# A nanobody against a bacterial acylphosphatase

The target is an acylphosphatase from a Clostridiaceae bacterium, an enzyme that hydrolyses acyl phosphates. The site lies along an exposed β-strand and takes in parts of the neighbouring strands and a helix. All structures and outcomes here were computed, and none rests on a binding measurement.

Target sequence: MVRDFFIIKGYVQGVGFRYFVSYTAKLYDLTGWIKNCDDGSVQMEAQGKKDSLEEFINKIKIGNGFCEIEDIFINEIKPVKNERNFKIIY

Starting nanobody, 125 residues: QVQLVESGGGSVQAGGSLRLSCAASGSISSFKAVGWFRQAPGKEREGVAALITSDGIPYYADSVKGRFTVSLDNAKNTVYLQMNSLKPEDTALYYCAAARSVLGRINSPSGYAYWGQGTQVTVSA

Co-folded model of the target and the binder:
Amino acid sequence: MVRDFFIIKGYVQGVGFRYFVSYTAKLYDLTGWIKNCDDGSVQMEAQGKKDSLEEFINKIKIGNGFCEIEDIFINEIKPVKNERNFKIIY
Amino acid sequence: QVQLVESGGGSVQAGGSLRLSCAASGSISSFKAVGWFRQAPGKEREGVAALITSDGIPYYADSVKGRFTVSLDNAKNTVYLQMNSLKPEDTALYYCAAARSVLGRINSPSGYAYWGQGTQVTVSA
């Protein structure tokens, strides 16, 4: 199990991006969370099998057709135990 | 056109400290990420420490957390790596790297287009 932390910058709020990411994370059996930040960026954590997480990363780089991703910063963090869902945090 | 030049490498005994510097010929604030990588003989180049330049958020490899500190001095156009409590396992050629755009892992060499020539760090038991 691998867990990653993401900082996503660009035109990524108010364009359905968090719902797109949440839906995609569930398709790849990933758990974690995603939120909008006050500076206009989106932050998230995602955890799952290494191959699934790599495919998820490639998918979100493409976007949903309405967002403009400028940068995605990803770093590995310590996995958590017994996480069962992917949540949008407000 | 930006050049990165590392300095501060050398030989130390285990438990010692070194401070690496990376001077940039252009504005380092124009990059989205800057960081340090290392390569030991026969091993792949690995990420050691990096900064997201816009907000100063650092990343550290687990093997160096609590011992190494990355910092950026915009006025001097220089990235630093303070290395404390050095171990023989830290022996490697250390590279400074920078990226104008990041779409991936901040510790992955493939995201960085600008590289220095490296400075050798050798830690003896």
């Amino acid at each position: 199990m691998v867990r990653d932390f993401f900082i996503i910058k660009g035109y990524v709020q108010g364009v359905g991006f968090r719902y797109f990411v949440s839906y995609t994370a569930k398709l790849y059996d990933l758990t974690g969370w995603i939120k909008n930040c006050d500076d206009g960026s989106v932050q998230m954590e995602a955890q799952g099998k290494k191959d699934s997480l790599e495919e998820f990363i490639n998918k979100i780089k493409i976007g949903n057709g309405f967002c403009e991703i400028e940068d995605i910063f990803i770093n590995e963090i310590k996995p958590v135990k017994n996480e069962r869902n992917f949540k949008i945090i407000y | 056109q930006v050049q990165l030049v590392e300095s501060g490498g050398g030989s130390v005994q285990a438990g010692g400290s070194l401070r690496l510097s990376c001077a940039a010929s252009g504005s380092i604030s124009s990059f989205k990420a800057v960081g340090w990588f290392r390569q030991a003989p026969g091993k792949e180049r690995e990420g050691v420490a990096a900064l997201i330049t816009s907000d100063g958020i650092p990343y550290y490899a687990d093997s160096v957390k609590g011992r190494f500190t990355v910092s950026l001095d915009n006025a001097k156009n220089t990235v630093y790596l303070q290395m404390n409590s050095l171990k023989p396992e830290d022996t490697a050629l250390y590279y400074c790297a920078a990226a104008r755009s990041v779409l991936g892992r901040i510790n992955s060499p493939s995201g960085y287009a600008y590289w220095g020539q490296g400075t050798q760090v050798t830690v003896s038991a």

Numbering runs sequentially along each chain, without an antibody numbering scheme. At the start, the backbone of nanobody residues 102 to 106, in CDR3, hydrogen-bonded to the strand from target Asp71 to Ile74, with CDR1 and CDR2 making contacts alongside. Each design was made from, and compared with, the best one so far, called the baseline. All substitutions are in the nanobody.

## CDR3 and the exposed strand

Arg105Tyr replaced a CDR3 arginine that formed salt bridges with target Asp4 and Glu54 and lay against Ile74. The design was a much better predicted binder and became the baseline. The tyrosine hydrogen-bonded to target Asp4 and rested against Asp4, Ile57 and Ile74. Covering these isoleucines with a ring, while keeping a polar link, probably outweighed the lost salt bridges.

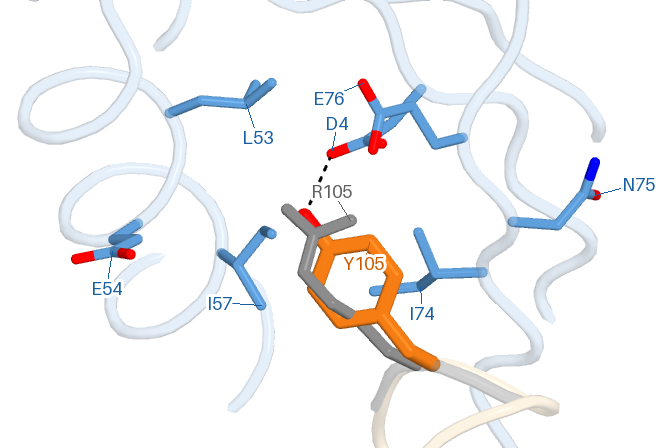
Arg105Tyr near target Asp4, Glu54, Ile57 and Ile74, with the old side chain gray, the new one orange and target residues blue. In every panel, a dashed line is a polar contact in that particular model; the text follows the consensus of the predictions, so the two can differ.

The next design combined Ser54Tyr/Val102Ile/Leu103Tyr/Ile106Tyr. Ser54 had hydrogen-bonded to target Lys9, while the three CDR3 residues made backbone bonds, with Val102 also touching target Phe73 and Leu103 touching Asp71 and Ile72. A far poorer predicted binder resulted. The backbone bonds survived and Tyr106 reached target Asn75, but Tyr54 merely leaned on Lys9. The lost hydrogen bond or the added bulk may have been responsible.

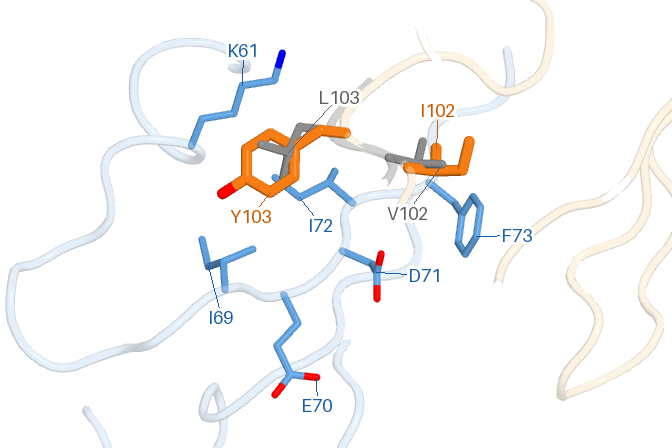
Leu103Tyr and Val102Ile with target Lys61 and Ile69 to Phe73.

## CDR2 and CDR3 around target Phe73

In Ile52Pro/Ile57Leu/Tyr59Leu/Val102Asp, the outgoing Ile52 and Val102 had both touched target Phe73. Tyr59 had met target Asn75, and the nanobody's own Ile57 had grazed target Ile7. This was a much poorer predicted binder, and it could not be placed reliably on the target. Proline may have distorted CDR2, and aspartate would bring a negative charge close to target Asp71.

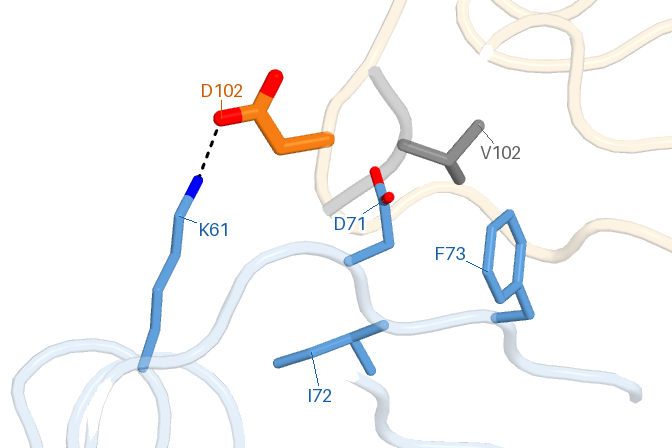
Val102Asp with target Lys61, Asp71, Ile72 and Phe73.

Ile52Phe/Tyr59Ile/Gly104Lys/Tyr105Thr altered the CDR2 contacts with target Phe73 and Asn75, the glycine whose backbone bonded to target Ile72 and Ile74, and the newly installed tyrosine. It proved a far poorer predicted binder. Its position was uncertain, but a side chain at 104 could disturb the strand pairing, and threonine offers little of tyrosine's surface.

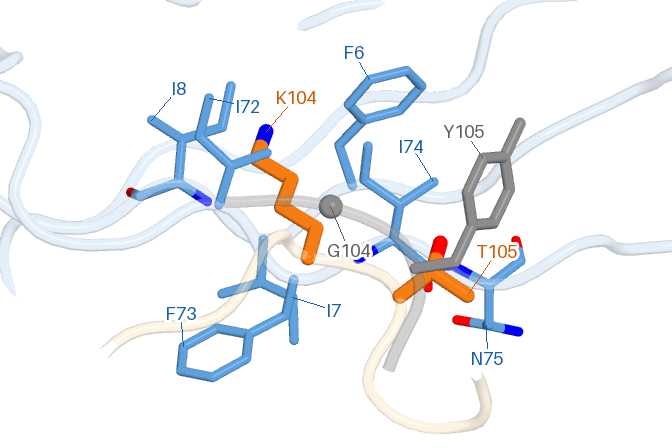
Tyr105Thr and Gly104Lys, laid onto the earlier design's pose, with target Ile7 and Ile72 to Asn75.

Ile52Gln/Val102Met/Tyr105Met/Ile106Met exchanged two residues touching target Phe73, the ring over target Ile57 and Ile74, and a backbone partner of Ile74. The design was a much poorer predicted binder, with no dependable binding geometry. Flexible side chains may have held the interface less firmly than branched and aromatic ones.

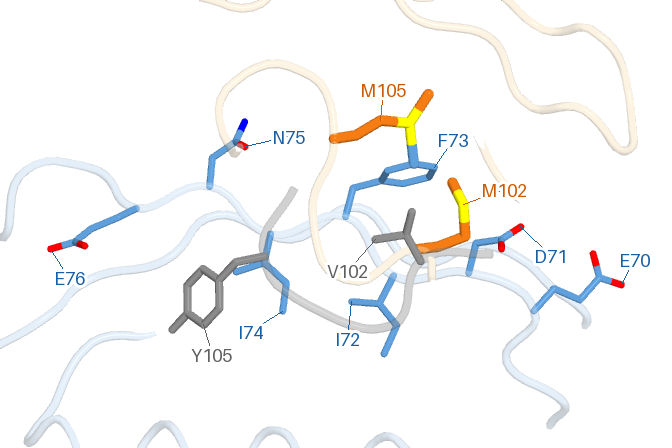
Val102Met and Tyr105Met along target Glu70 to Glu76.

Ala33Arg/Ile52Ser/Leu103His/Gly104Asn extended to CDR1, where Ala33 had only brushed target Phe73. Ile52 had touched the same ring, and Leu103 and Gly104 had adjoined target Ile72. Here too the result was a far poorer predicted binder. No trustworthy complex emerged, possibly because four polar side chains now faced a largely nonpolar patch.

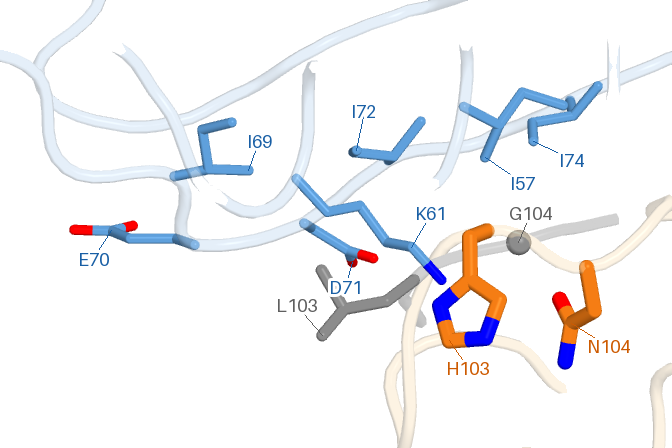
Leu103His and Gly104Asn near target Lys61, Asp71, Ile72 and Ile74.

Ile52Val/Ser54His/Val102Phe/Gly104Arg changed two neighbours of target Phe73, the serine bonded to target Lys9 and the strand-pairing glycine. The combination made a much poorer predicted binder. Its placement was too uncertain to reveal contacts. Arginine at 104 may have obstructed the pairing, although no single substitution can be blamed.

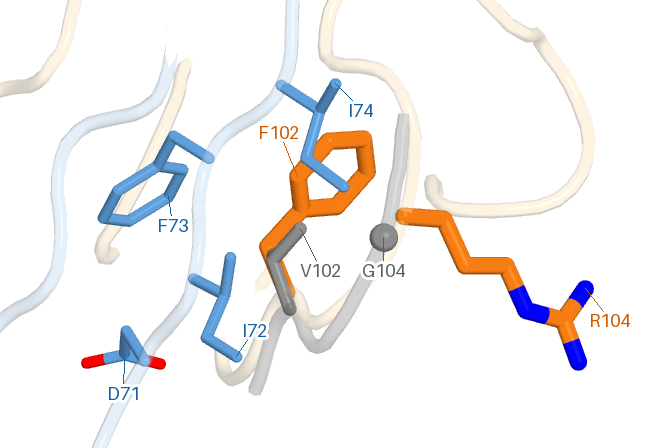
Val102Phe and Gly104Arg beside target Asp71 to Ile74.

Ile52Ser/Val102His replaced just two nonpolar residues flanking target Phe73. This design was also a far poorer predicted binder. Both new residues still touched the ring, His102 kept the backbone bonds, and Ser52 gained a hydrogen bond to target Lys9. Nanobody Asp55 also no longer sat near the like-charged target Asp39. These apparent gains suggest that the cost lay in giving Phe73 polar neighbours.

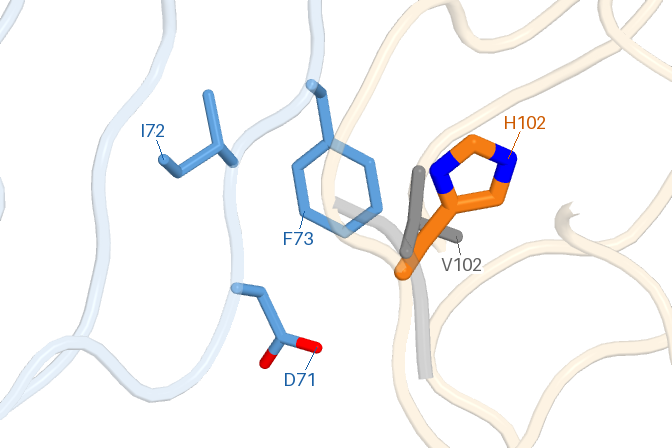
Val102His with target Asp71, Ile72 and Phe73.

## The acidic end of the strand

Lys32Ser/Ser101Lys removed a CDR1 lysine that formed a salt bridge with target Asp71 and touched Phe73, and replaced a CDR3 serine that scarcely reached Glu70 and Asp71. The design was a better predicted binder and took over as the baseline. Ser32 hydrogen-bonded to target Asp71 and still touched Phe73, while Lys101 lay along Glu70. Moving the positive charge may have suited this acidic patch, but neither substitution was tested alone.

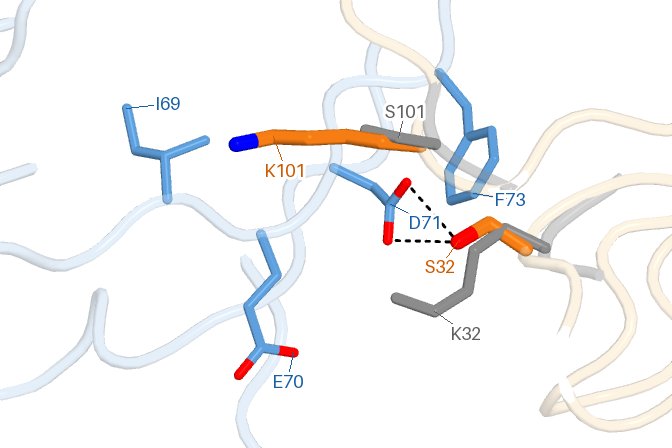
Lys32Ser and Ser101Lys with target Ile69, Glu70, Asp71 and Phe73.

Lys101Arg then exchanged the lysine beside target Glu70 for another basic residue. It was neither a better nor a poorer predicted binder to any clear degree, so lysine stayed. The arginine hydrogen-bonded to the backbone of target Ile69 and Glu70, apparently an even trade for the lysine's contact.

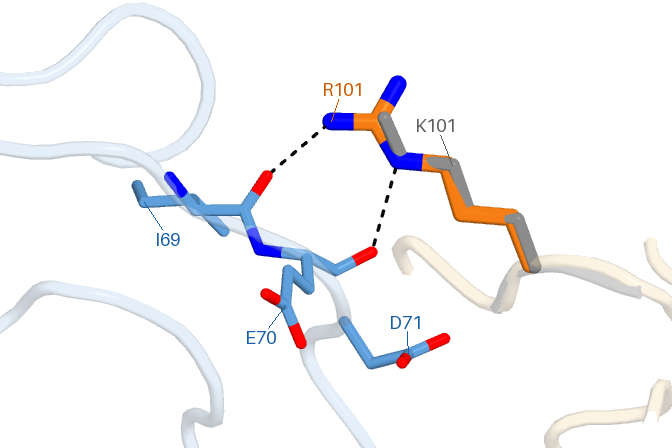
Lys101Arg next to target Ile69, Glu70 and Asp71.

## The centre of the interface and its flanks

In Ala33Ile/Gly56Arg/Val102Phe/Ile106Val, the old Ala33 had grazed target Phe73 and Val102 had rested on it. Ile106 had bonded through its backbone to target Ile74, and Gly56, in CDR2, had no lasting contact. A better predicted binder emerged, and all four substitutions entered the baseline. Ile33, Phe102 and Val106 all met target Phe73, Ser32 lost touch with it, and Arg56 found no stable partner. A fuller nonpolar enclosure of the ring is a plausible explanation, though the credit cannot be divided. Phe102 had also appeared in a much poorer predicted binder, so its companions evidently mattered.

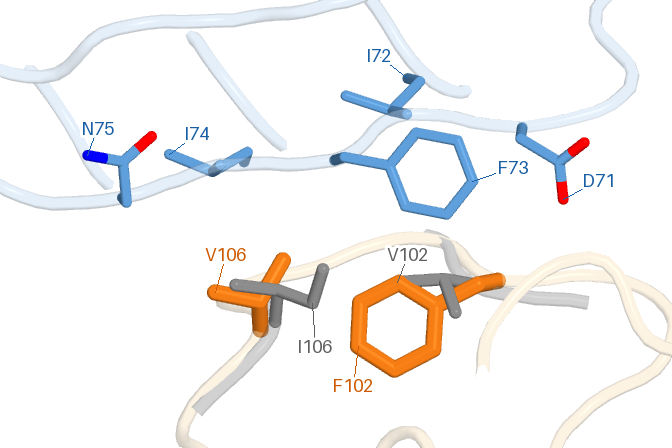
Val102Phe and Ile106Val along target Asp71 to Asn75.

Gly104Asn, on its own, added a side chain to the glycine paired with target Ile72 and Ile74. That gave a much poorer predicted binder. Asn104 kept the pairing, added a bond to the target Ile72 backbone and touched Phe73. Other contacts shifted, however: some appeared, but Ser32 and Phe102 lost their hydrogen bonds to target Asp71, and Lys101 left Glu70. Making room for the side chain probably displaced the neighbouring residues.

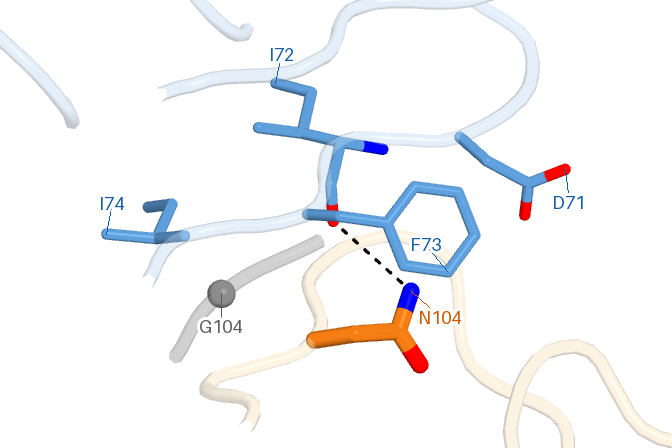
Gly104Asn against target Asp71 to Ile74.

Tyr105Ser took away the ring that met target Asp4, Ile57 and Ile74, while retaining a hydroxyl group. The design was a far poorer predicted binder. Serine made only a glancing contact with target Ile74, and was presumably too short to reach Asp4 or cover the isoleucines.

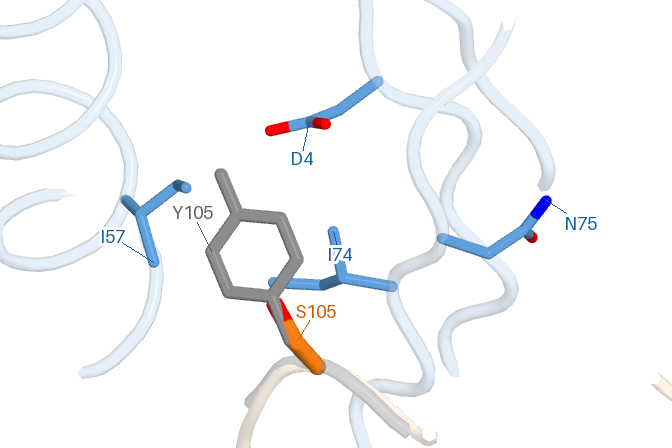
Tyr105Ser with target Asp4, Ile57, Ile74 and Asn75.

Ser32Asn/Ile52Phe/Gly104Ala/Tyr105Lys altered the hydrogen bond to target Asp71, a contact with Phe73, the pairing glycine and the tyrosine over target Ile57 and Ile74. It was a much poorer predicted binder, with no reliable position on the target. The single substitutions at 104 and 105 suggest that losing either the glycine or the tyrosine could have contributed.

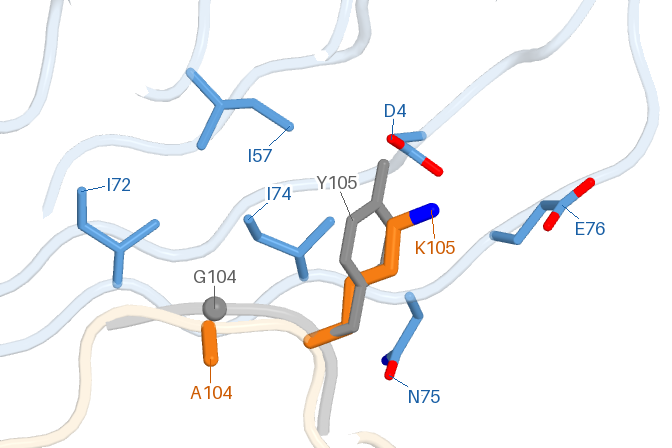
Tyr105Lys and Gly104Ala near target Asp4, Ile57, Ile72 and Ile74.

Ile52Val/Tyr105Asp shortened a residue touching target Phe73 and replaced the tyrosine bonded to target Asp4. The pair produced a far poorer predicted binder. Val52 still met Phe73, but Asp105 hardly reached target Ile74, and Leu103 lost a contact with target Lys61. Removal of the ring was the likelier cause, perhaps compounded by repulsion from target Asp4.

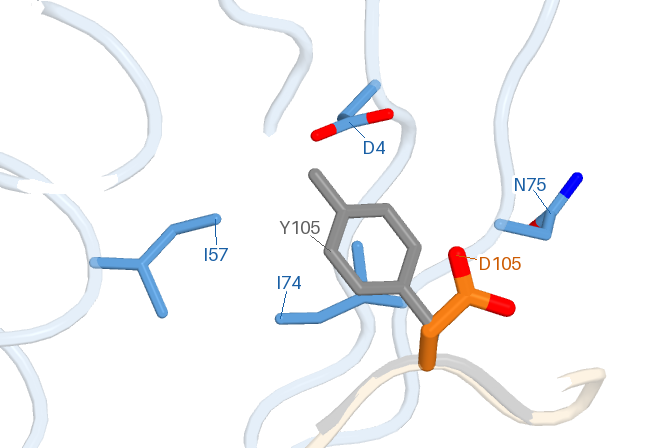
Tyr105Asp with target Asp4, Ile57, Ile74 and Asn75.

Ile33Ala/Lys101Ser/Tyr105Arg/Gly111Asp restored three starting residues in place of those touching target Phe73, Glu70 and the Asp4/Ile57/Ile74 patch. It also changed a CDR3 glycine that had no regular target contact. Compared with the baseline, this was a much poorer predicted binder. Arg105 regained its salt bridges but missed target Ile57, Ala33 and Ser101 made only faint contacts, and Asp111 made no steady ones. Reversing the earlier gain from Arg105Tyr probably explains part of the decline.

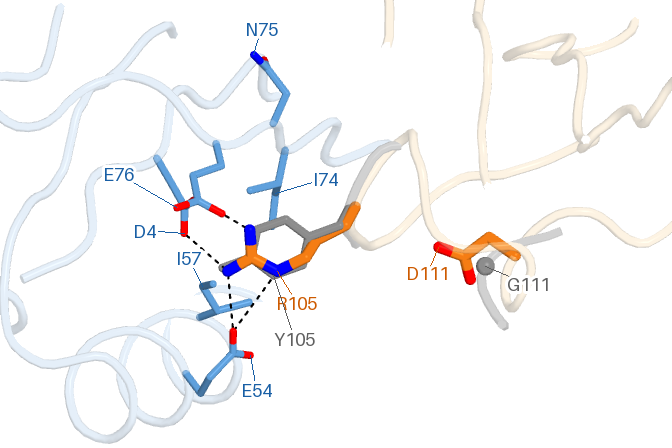
Tyr105Arg and Gly111Asp, shown with target Asp4, Glu54, Ile57 and Ile74.

Ile52Phe/Phe102Leu moved an aromatic ring from CDR3 to CDR2, at two positions that both touched target Phe73. The design was a far poorer predicted binder. Both residues still met Phe73, Leu102 kept the backbone bonds, and Phe52 additionally reached target Ile7. The contacts do not explain this result.

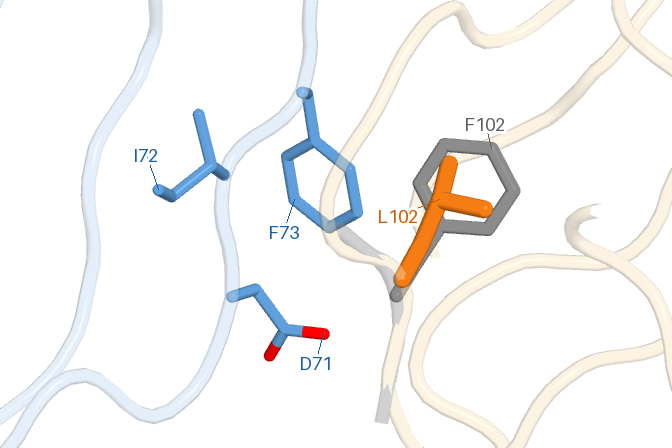
Phe102Leu beside target Asp71, Ile72 and Phe73.

## What the target wants from a binder

The best design overall carried Lys32Ser/Ala33Ile/Gly56Arg/Ser101Lys/Val102Phe/Arg105Tyr/Ile106Val. It was a much better predicted binder than the starting nanobody, and its interface was modelled with confidence.

Its sequence: QVQLVESGGGSVQAGGSLRLSCAASGSISSFSIVGWFRQAPGKEREGVAALITSDRIPYYADSVKGRFTVSLDNAKNTVYLQMNSLKPEDTALYYCAAARKFLGYVNSPSGYAYWGQGTQVTVSA

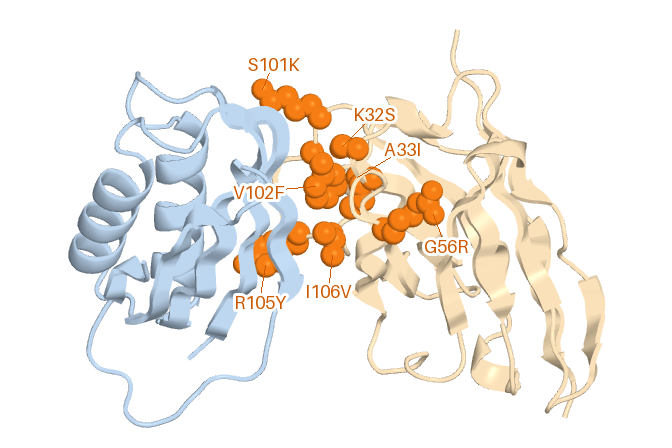
The whole final complex, with the target pale blue, the nanobody pale orange and side chains that differ from the start as orange spheres.

The predictions favor a CDR3 that pairs its backbone with target Asp71 to Ile74 through positions 102, 104 and 106, with glycine at 104. They favor tyrosine at 105, where the ring covers target Ile57 and Ile74 and the hydroxyl can reach Asp4. These two positions have the clearest support, because each was varied alone.

Around target Phe73, the predictions favor nonpolar side chains, as in Ile33, Ile52, Phe102 and Val106, with Leu103 nearby against target Ile72. Every design that replaced Ile52 was a far poorer predicted binder, though each carried other changes too. At the polar margins, the best design used Ser32 for target Asp71, Lys101 for Glu70 (arginine served about equally), Ser54 and Asp55 for Lys9, and Tyr59 for Asn75.

The predictions argue against any side chain at 104, small or charged residues at 105, and polar replacements at 52 and 102. An extra hydrogen bond or salt bridge was a poor exchange when it came at the expense of nonpolar cover or the fit along the strand.